# A nanobody against an AbiEi-type antitoxin domain

The target is a transcriptional regulator from Alphaproteobacteria with the AbiEi antitoxin domain of a type IV toxin-antitoxin system; the chain shown may be one domain of it.

Target, numbered sequentially: MFTDPKLGVIEGKNSGLPWDWGLTMSTPERAILEAMDELPHHESFHTLDMVFESLTTLRPRLISDLLQACQKIKVKRLFFVFADRHDHPWRKRIDPQAFNLGSGDRALIQGGKIHPRYRIMVPEEFVKPEAEHGA

Starting nanobody, our first reference, numbered the same way: QVQLVESGGGLVQAGGSLRLSCAASGSFLILYGVGWYRQAPGKQRELVAAIYGVSRIKYADSVKGRFTLSRDNAKNTVYLQMNSLKPEDTAVYYCNVEPGRDYWGQGTQVTVSS

Computed backbone of the complex, before any changes:
Amino acid sequence: MFTDPKLGVIEGKNSGLPWDWGLTMSTPERAILEAMDELPHHESFHTLDMVFESLTTLRPRLISDLLQACQKIKVKRLFFVFADRHDHPWRKRIDPQAFNLGSGDRALIQGGKIHPRYRIMVPEEFVKPEAEHGA
Amino acid sequence: QVQLVESGGGLVQAGGSLRLSCAASGSFLILYGVGWYRQAPGKQRELVAAIYGVSRIKYADSVKGRFTLSRDNAKNTVYLQMNSLKPEDTAVYYCNVEPGRDYWGQGTQVTVSS
Repeated sequence: MFTDPKLGVIEGKNSGLPWDWGLTMSTPERAILEAMDELPHHESFHTLDMVFESLTTLRPRLISDLLQACQKIKVKRLFFVFADRHDHPWRKRIDPQAFNLGSGDRALIQGGKIHPRYRIMVPEEFVKPEAEHGA
Repeated sequence: QVQLVESGGGLVQAGGSLRLSCAASGSFLILYGVGWYRQAPGKQRELVAAIYGVSRIKYADSVKGRFTLSRDNAKNTVYLQMNSLKPEDTAVYYCNVEPGRDYWGQGTQVTVSS
């Protein structure tokens, strides 16, 4: 998925246990991108919506580096769909136009709505409705 | 700050099965490396199984083929299905995450009788 396999990866803690298993951990920035790759079949939009809501303190430089290294257009588009939806403070420091998001429409799911900015089919609630209820 | 509660331990005869649960609150387990550990009396705590990311799962050689680790992100819970239990599996079982915690919970006791 990433051109730099060590980006956003940290060595497991040696908490008095042998990490000779060679396991490495993903930082939250890398973990959320890995989770986007599991949509729609191995993970649900609802579950990841809840997870994304909690991600109030992601590091913009690390996310940007991961997005530049990310080879999957789907993952990058989905990341920005969720990031725009939740609009955490760190989102303002990341410009989607700085990344290769590919071209054309992407039919990720059956049903739902094409996101107007990121051009990927997502559940309707992930596309902001027009303001029709001005009272 | 993620909080974890282990459950599902008990007394079982050799050859039996148990399913342990590691339920999380305060954060989401999908964002962490999650490990199951065990500690028998007089022995050091050892890593038994771990899941990193979505599908990177590894087991200690002593439990391969008998234990299965799984995750239910909707319930924010990681499970350890323990089959073909042996008296040597008797221990207190703990779950923990990386990064973020350097302390241990109460664990859940598993006792396998011969």

Nothing here was measured at the bench: the structures and the binding outcomes are all computed.

## The first and second loops

We begin in the nanobody's first binding loop, with Phe28 to Gln. This design is far less likely to bind, by the model. Phe28 lies against Met50, Val51 and Ser54 on a target helix, and Gln28 keeps only Val51. In the third loop, the binder's Glu98 also loses its hydrogen bond to the backbone of the target's Lys13. A polar side chain is probably a poor match for the greasy Met50 and Val51. The reference stays as it was.

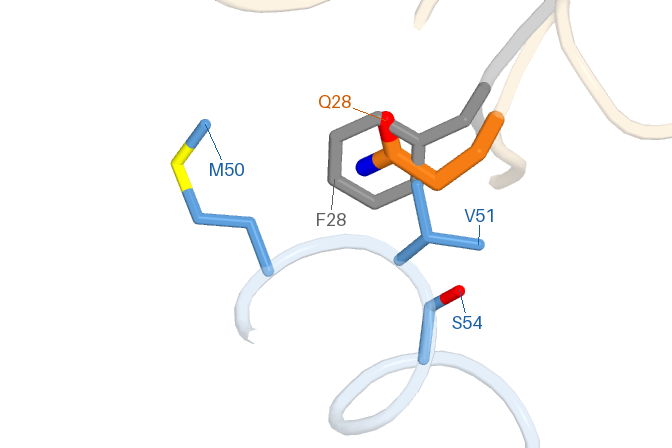
Phe28 to Gln, with the old side chain in gray, the new one in orange and the target's Met50, Val51 and Ser54 in blue. These views use one predicted model apiece and draw its polar contacts as dashes; the text follows the consensus of the predictions, so the two can differ.

Next, in the second loop, comes Lys58 to Arg. By the model, it is about as likely to bind as the reference. Lys58 hydrogen-bonds to the backbone of the target's Trp21 and rests on Trp21 and Leu23, and Arg58 does all of that too. Both side chains are long and positively charged, which probably explains the tie. The reference is unchanged.

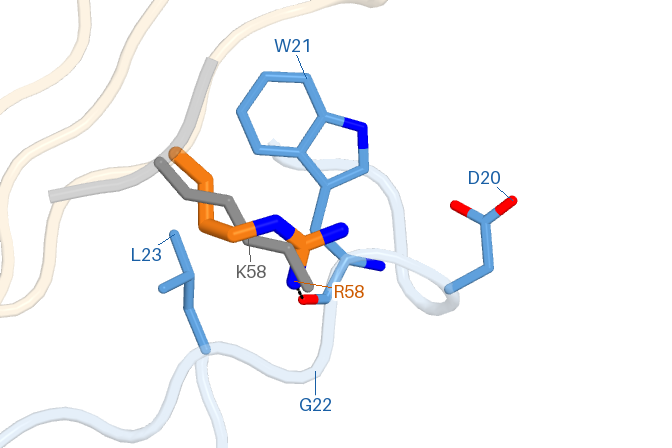
Lys58 to Arg, near the target's Asp20, Trp21, Gly22 and Leu23.

The following design makes three changes: Phe28 to Leu, Ile30 to Pro and Gly53 to Asp. It is far less likely to bind, by the model. In the reference, Phe28 and Ile30 both press on the target's Val51, while Gly53, in the second loop, only brushes Glu34. The model can't place the variant reliably, so there are no new contacts to compare, and the trio alone can't tell us which change does the harm. We keep the reference.

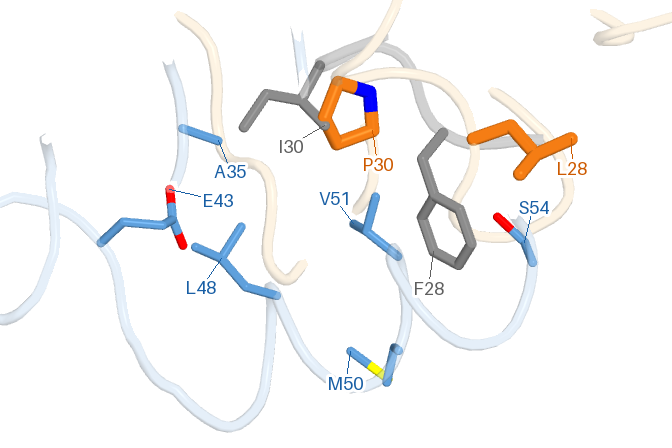
Phe28 to Leu and Ile30 to Pro, laid onto the earlier design's pose, with the target's Ala35, Glu43, Leu48, Met50, Val51 and Ser54.

Now one of those changes by itself: Phe28 to Leu. This too is far less likely to bind, by the model, so this change is damaging without the other two. Again the variant has no dependable pose. Leucine is greasy like phenylalanine, but it is smaller and has no aromatic ring, so the patch of Met50, Val51 and Ser54 probably needs that extra breadth. The reference holds.

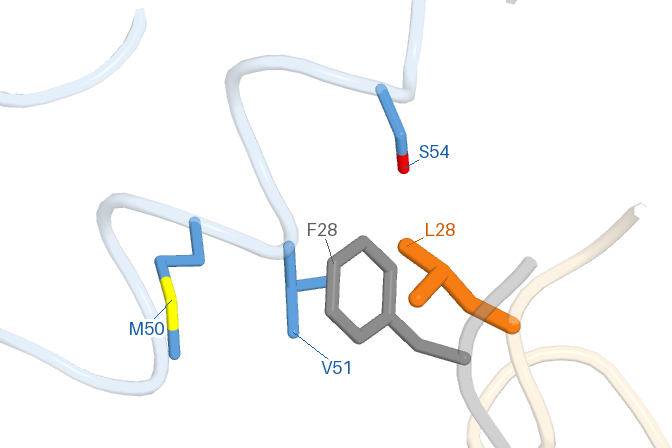
Phe28 to Leu alone, with the target's Met50, Val51 and Ser54.

## Around Glu34 and Val51

Back in the second loop, the change is Arg56 to Leu. The model calls it a near tie: this design is about as likely to bind as the reference. Arg56 has a salt bridge with the target's Glu34 and a hydrogen bond to Ser26, but it also sits close to Arg30, which carries the same charge. Leu56 gives all that up and rests on Leu23 instead. The new greasy contact, and relief from the like charge, may offset the lost polar bonds. The reference remains.

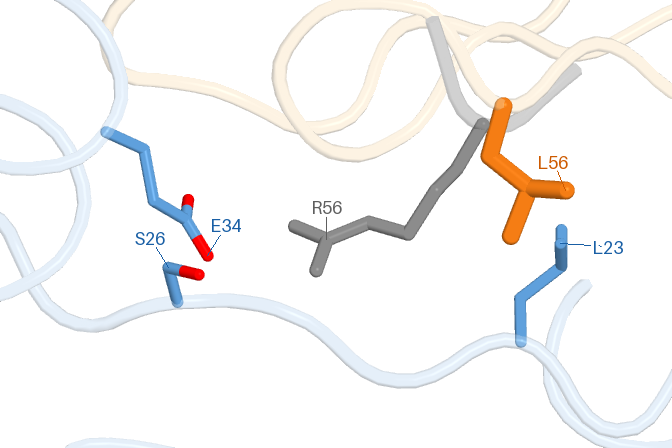
Arg56 to Leu, with the target's Leu23, Ser26 and Glu34.

In the first loop, we turn to Ile30 to Arg. By the model, this design is far less likely to bind. Ile30 packs against the target's Val51, and with arginine there the model finds no pose it trusts. A charged side chain probably pays a high price for facing a greasy valine. The reference carries on.

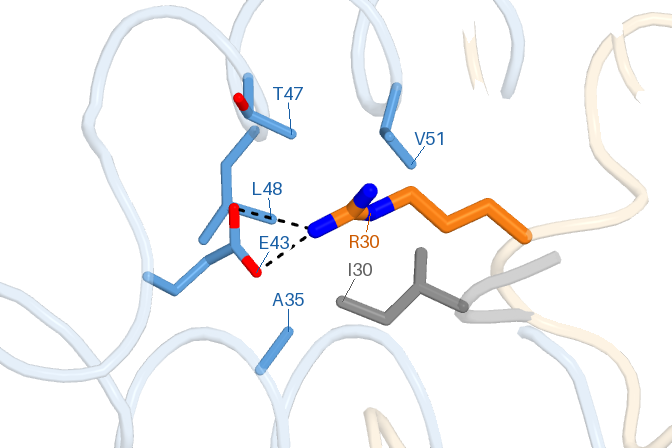
Ile30 to Arg, with the target's Ala35, Glu43, Thr47, Leu48 and Val51.

The next design has Gly53 to Phe, in the second loop. It is neither more nor less likely to bind to any real degree, by the model. Glycine has no side chain to offer, and it does little more than graze Glu34. Phe53 reaches Val9, Thr24 and Ser26, yet its neighbors pay: Tyr52 loses Thr24, and Arg56 loses its hydrogen bond to Ser26. The gains and losses probably cancel. The reference stays.

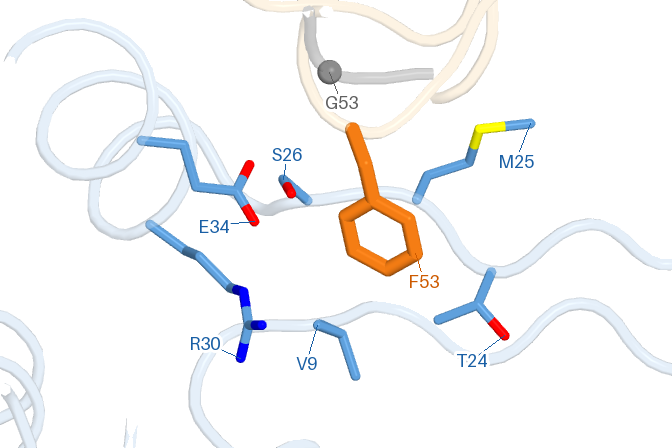
Gly53 to Phe, with the target's Val9, Thr24, Met25, Ser26, Arg30 and Glu34.

## Changes spread over several loops

This design combines Leu31 to Val, in the first loop, with Val54 to Asn and Arg56 to Tyr, in the second. It is far less likely to bind, by the model. In the reference, Leu31 covers the target's Val51 and Leu55, Val54 touches Glu38, and Arg56 pairs with Glu34. The variant has no reliable pose, and nothing here separates the three changes, so the blame can't be assigned. The reference is kept.

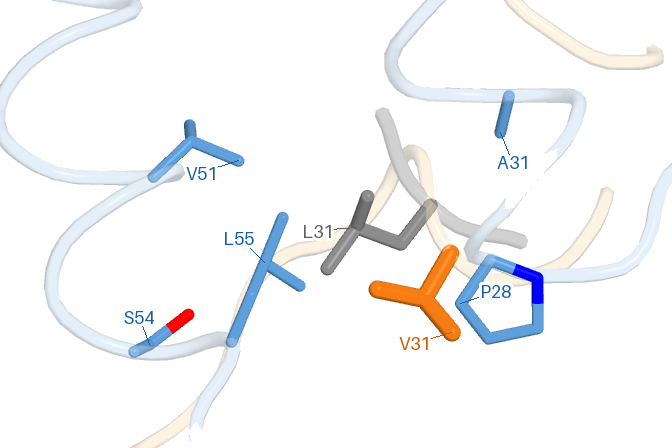
Leu31 to Val, laid onto the earlier design's pose, with the target's Pro28, Ala31, Val51, Ser54 and Leu55.

Another trio follows, one change per loop: Leu31 to Arg, Gly53 to Ala and Pro99 to Ser. The model again makes it far less likely to bind. Gly53 and Pro99 make only marginal contact, with Glu34 and Met25, whereas Leu31 is buried against Val51 and Leu55. Putting a charge among those greasy residues is a plausible cause, but without a trusted pose or a single-change test it remains a suspicion. The reference does not move.

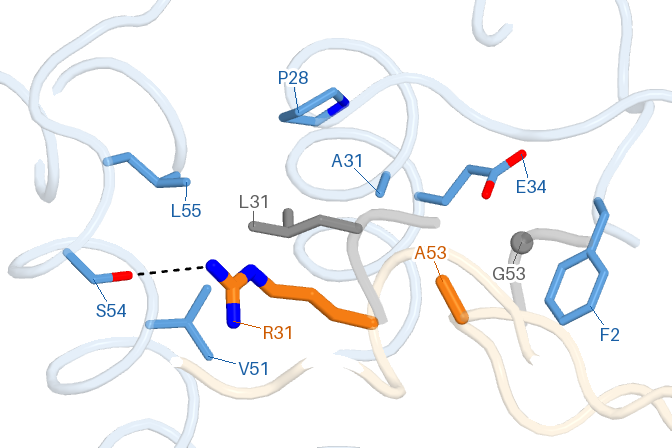
Leu31 to Arg and Gly53 to Ala, with the target's Phe2, Pro28, Ala31, Glu34, Val51, Ser54 and Leu55.

## The third loop, beside Met25

Here the change is Glu98 to Trp. This design is more likely to bind, by the model, and it becomes the new reference. Glu98 touches Gly12, Lys13 and Met25 and hydrogen-bonds to the backbone of Lys13. Trp98 drops Gly12 and Lys13, keeps Met25 and adds Leu23, while the binder's Leu47 gains Pro18. A large aromatic side chain probably suits greasy Met25 and Leu23 better than a charged one does.

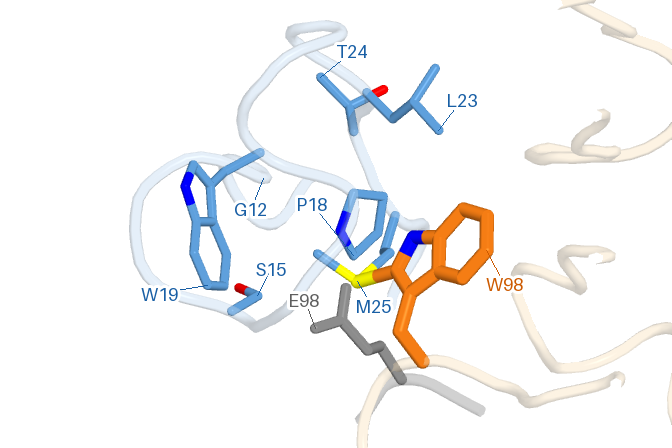
Glu98 to Trp, with the target's Gly12, Ser15, Pro18, Trp19, Leu23, Thr24 and Met25.

From this reference, three changes come together: Phe28 to His, Tyr52 to Phe and Trp98 back to Glu. The result is less likely to bind, by the model. His28 keeps Met50 and Val51 but loses Ser54, Phe52 adds Met25 to Leu23, and Glu98 holds Met25 but not Leu23. The return of Glu98 probably accounts for part of the loss, since the opposite swap has just helped; the shares of the other two are unknown. The Trp98 design remains the reference.

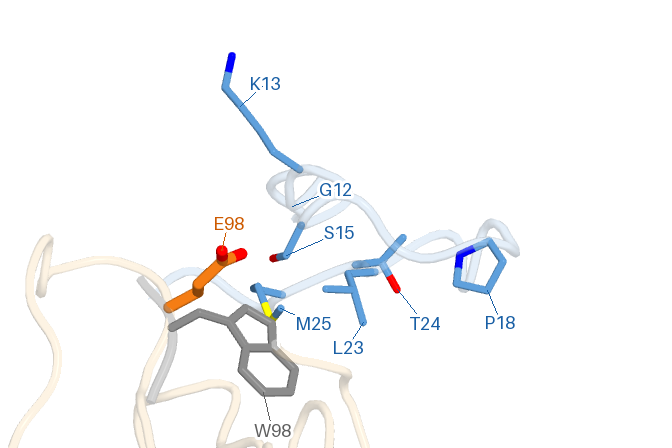
Trp98 to Glu, with the target's Gly12, Lys13, Ser15, Pro18, Leu23, Thr24 and Met25.

## The second loop, beside Trp21 and Leu23

Position 58 returns, this time as Lys58 to Trp. This design is less likely to bind, by the model. Trp58 rests on Leu23 but gives up Lys58's contact with Trp21 and the hydrogen bond to its backbone. Nearby, Leu47 loses Pro18 and Ala60 loses Trp21. One new greasy contact probably doesn't repay those losses. The reference stands.

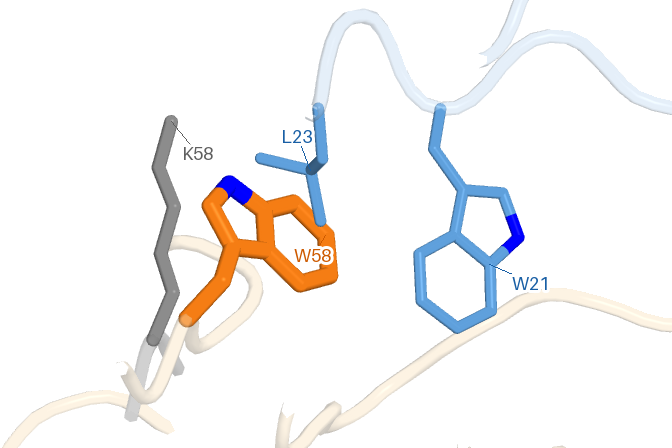
Lys58 to Trp, with the target's Trp21 and Leu23.

The same change now comes with two others: Phe28 to Trp, Tyr52 to Leu and Lys58 to Trp. Together they are more likely to bind, by the model, and this design is the new reference. Trp28 stays on Met50 and Val51. Leu52 rests on Leu23, Thr24 and Met25, and its backbone pairs with that of Ser26. Val54 gains Ala35 and a hydrogen bond from its own backbone to Glu34. Trp58 still forfeits the bond to Trp21. Since Lys58 to Trp loses ground alone, the benefit probably depends on one or both of its partners, but no design separates them.

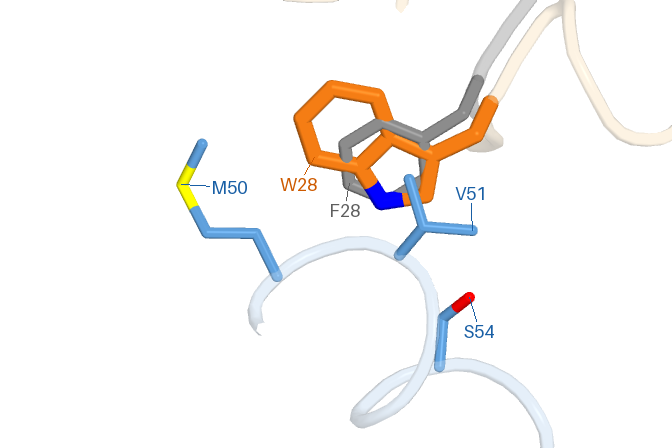
Phe28 to Trp, with the target's Met50, Val51 and Ser54.

## Val51 again, and the third loop

In the first loop, the change is Ile30 to Ala. This design is far less likely to bind, by the model, even though Ala30 still touches Val51. The contact survives in name, but alanine is much smaller than isoleucine and probably covers too little of the greasy surface. The reference is retained.

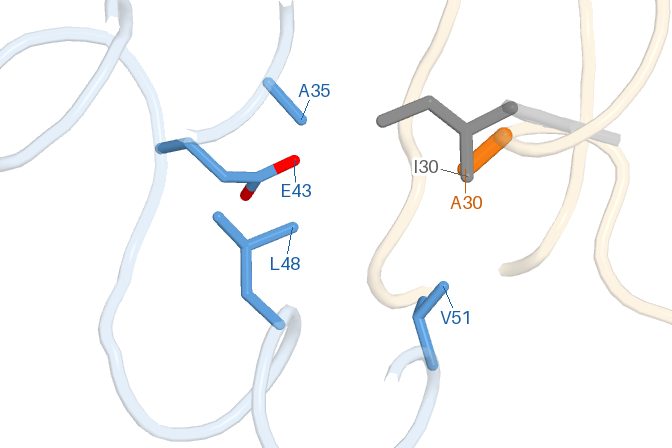
Ile30 to Ala, with the target's Ala35, Glu43, Leu48 and Val51.

Last, in the third loop, comes Pro99 to Gln. It is more likely to bind, by the model, and it replaces the reference. Neither Pro99 nor Gln99 holds a steady contact with the target. The one recorded gain is elsewhere, where the binder's Tyr32 settles on Pro28. The contacts don't really explain this result.

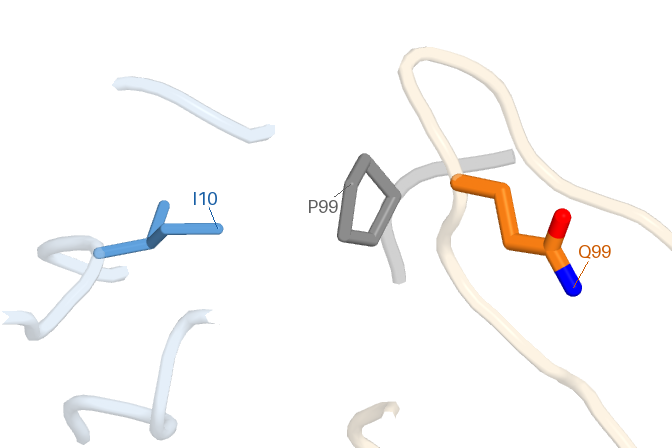
Pro99 to Gln, with the target's Ile10.

That makes this last design the best overall. It carries Trp28, Leu52, Trp58, Trp98 and Gln99, and by the model it is far more likely to bind than the starting nanobody.

Final nanobody: QVQLVESGGGLVQAGGSLRLSCAASGSWLILYGVGWYRQAPGKQRELVAAILGVSRIWYADSVKGRFTLSRDNAKNTVYLQMNSLKPEDTAVYYCNVWQGRDYWGQGTQVTVSS

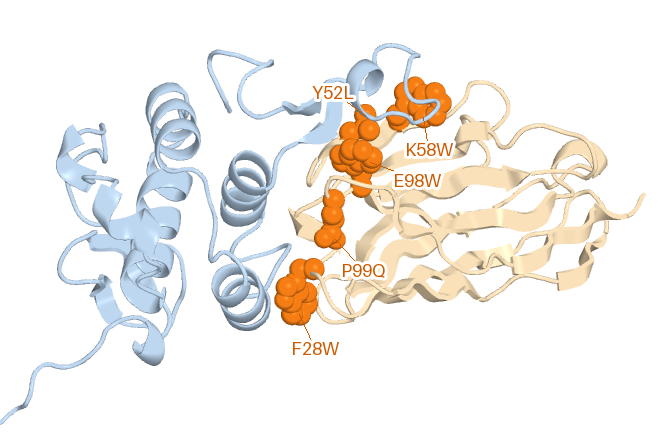
The whole final complex, with the target in pale blue, the binder in pale orange and the side chains that differ from the start as orange spheres.

## What this target wants from a binder

The predictions favor a greasy first loop against the helix around Val51. Position 28 needs a broad aromatic: Phe serves well, and both Gln and Leu fail alone. Trp belongs to a successful trio, though its own share is unknown. Position 30 needs the bulk of Ile, since Ala and Arg each fail alone. Leu31 covers Val51 and Leu55 and looks worth keeping, though it was changed only in groups.

At position 98, the predictions favor Trp over Glu, facing Met25. Leu52 and Trp58 work as part of the trio with Trp28, but Trp58 without those partners is a step back, and Lys or Arg serves there in the earlier setting. Positions 53 and 56 are more forgiving: Phe53 and Leu56 each change little. Gln99 is favored for reasons the contacts don't show.

What to avoid, by these predictions, is a polar, charged or undersized side chain facing Val51. A new contact is also no guarantee of a gain, because neighboring residues may lose theirs.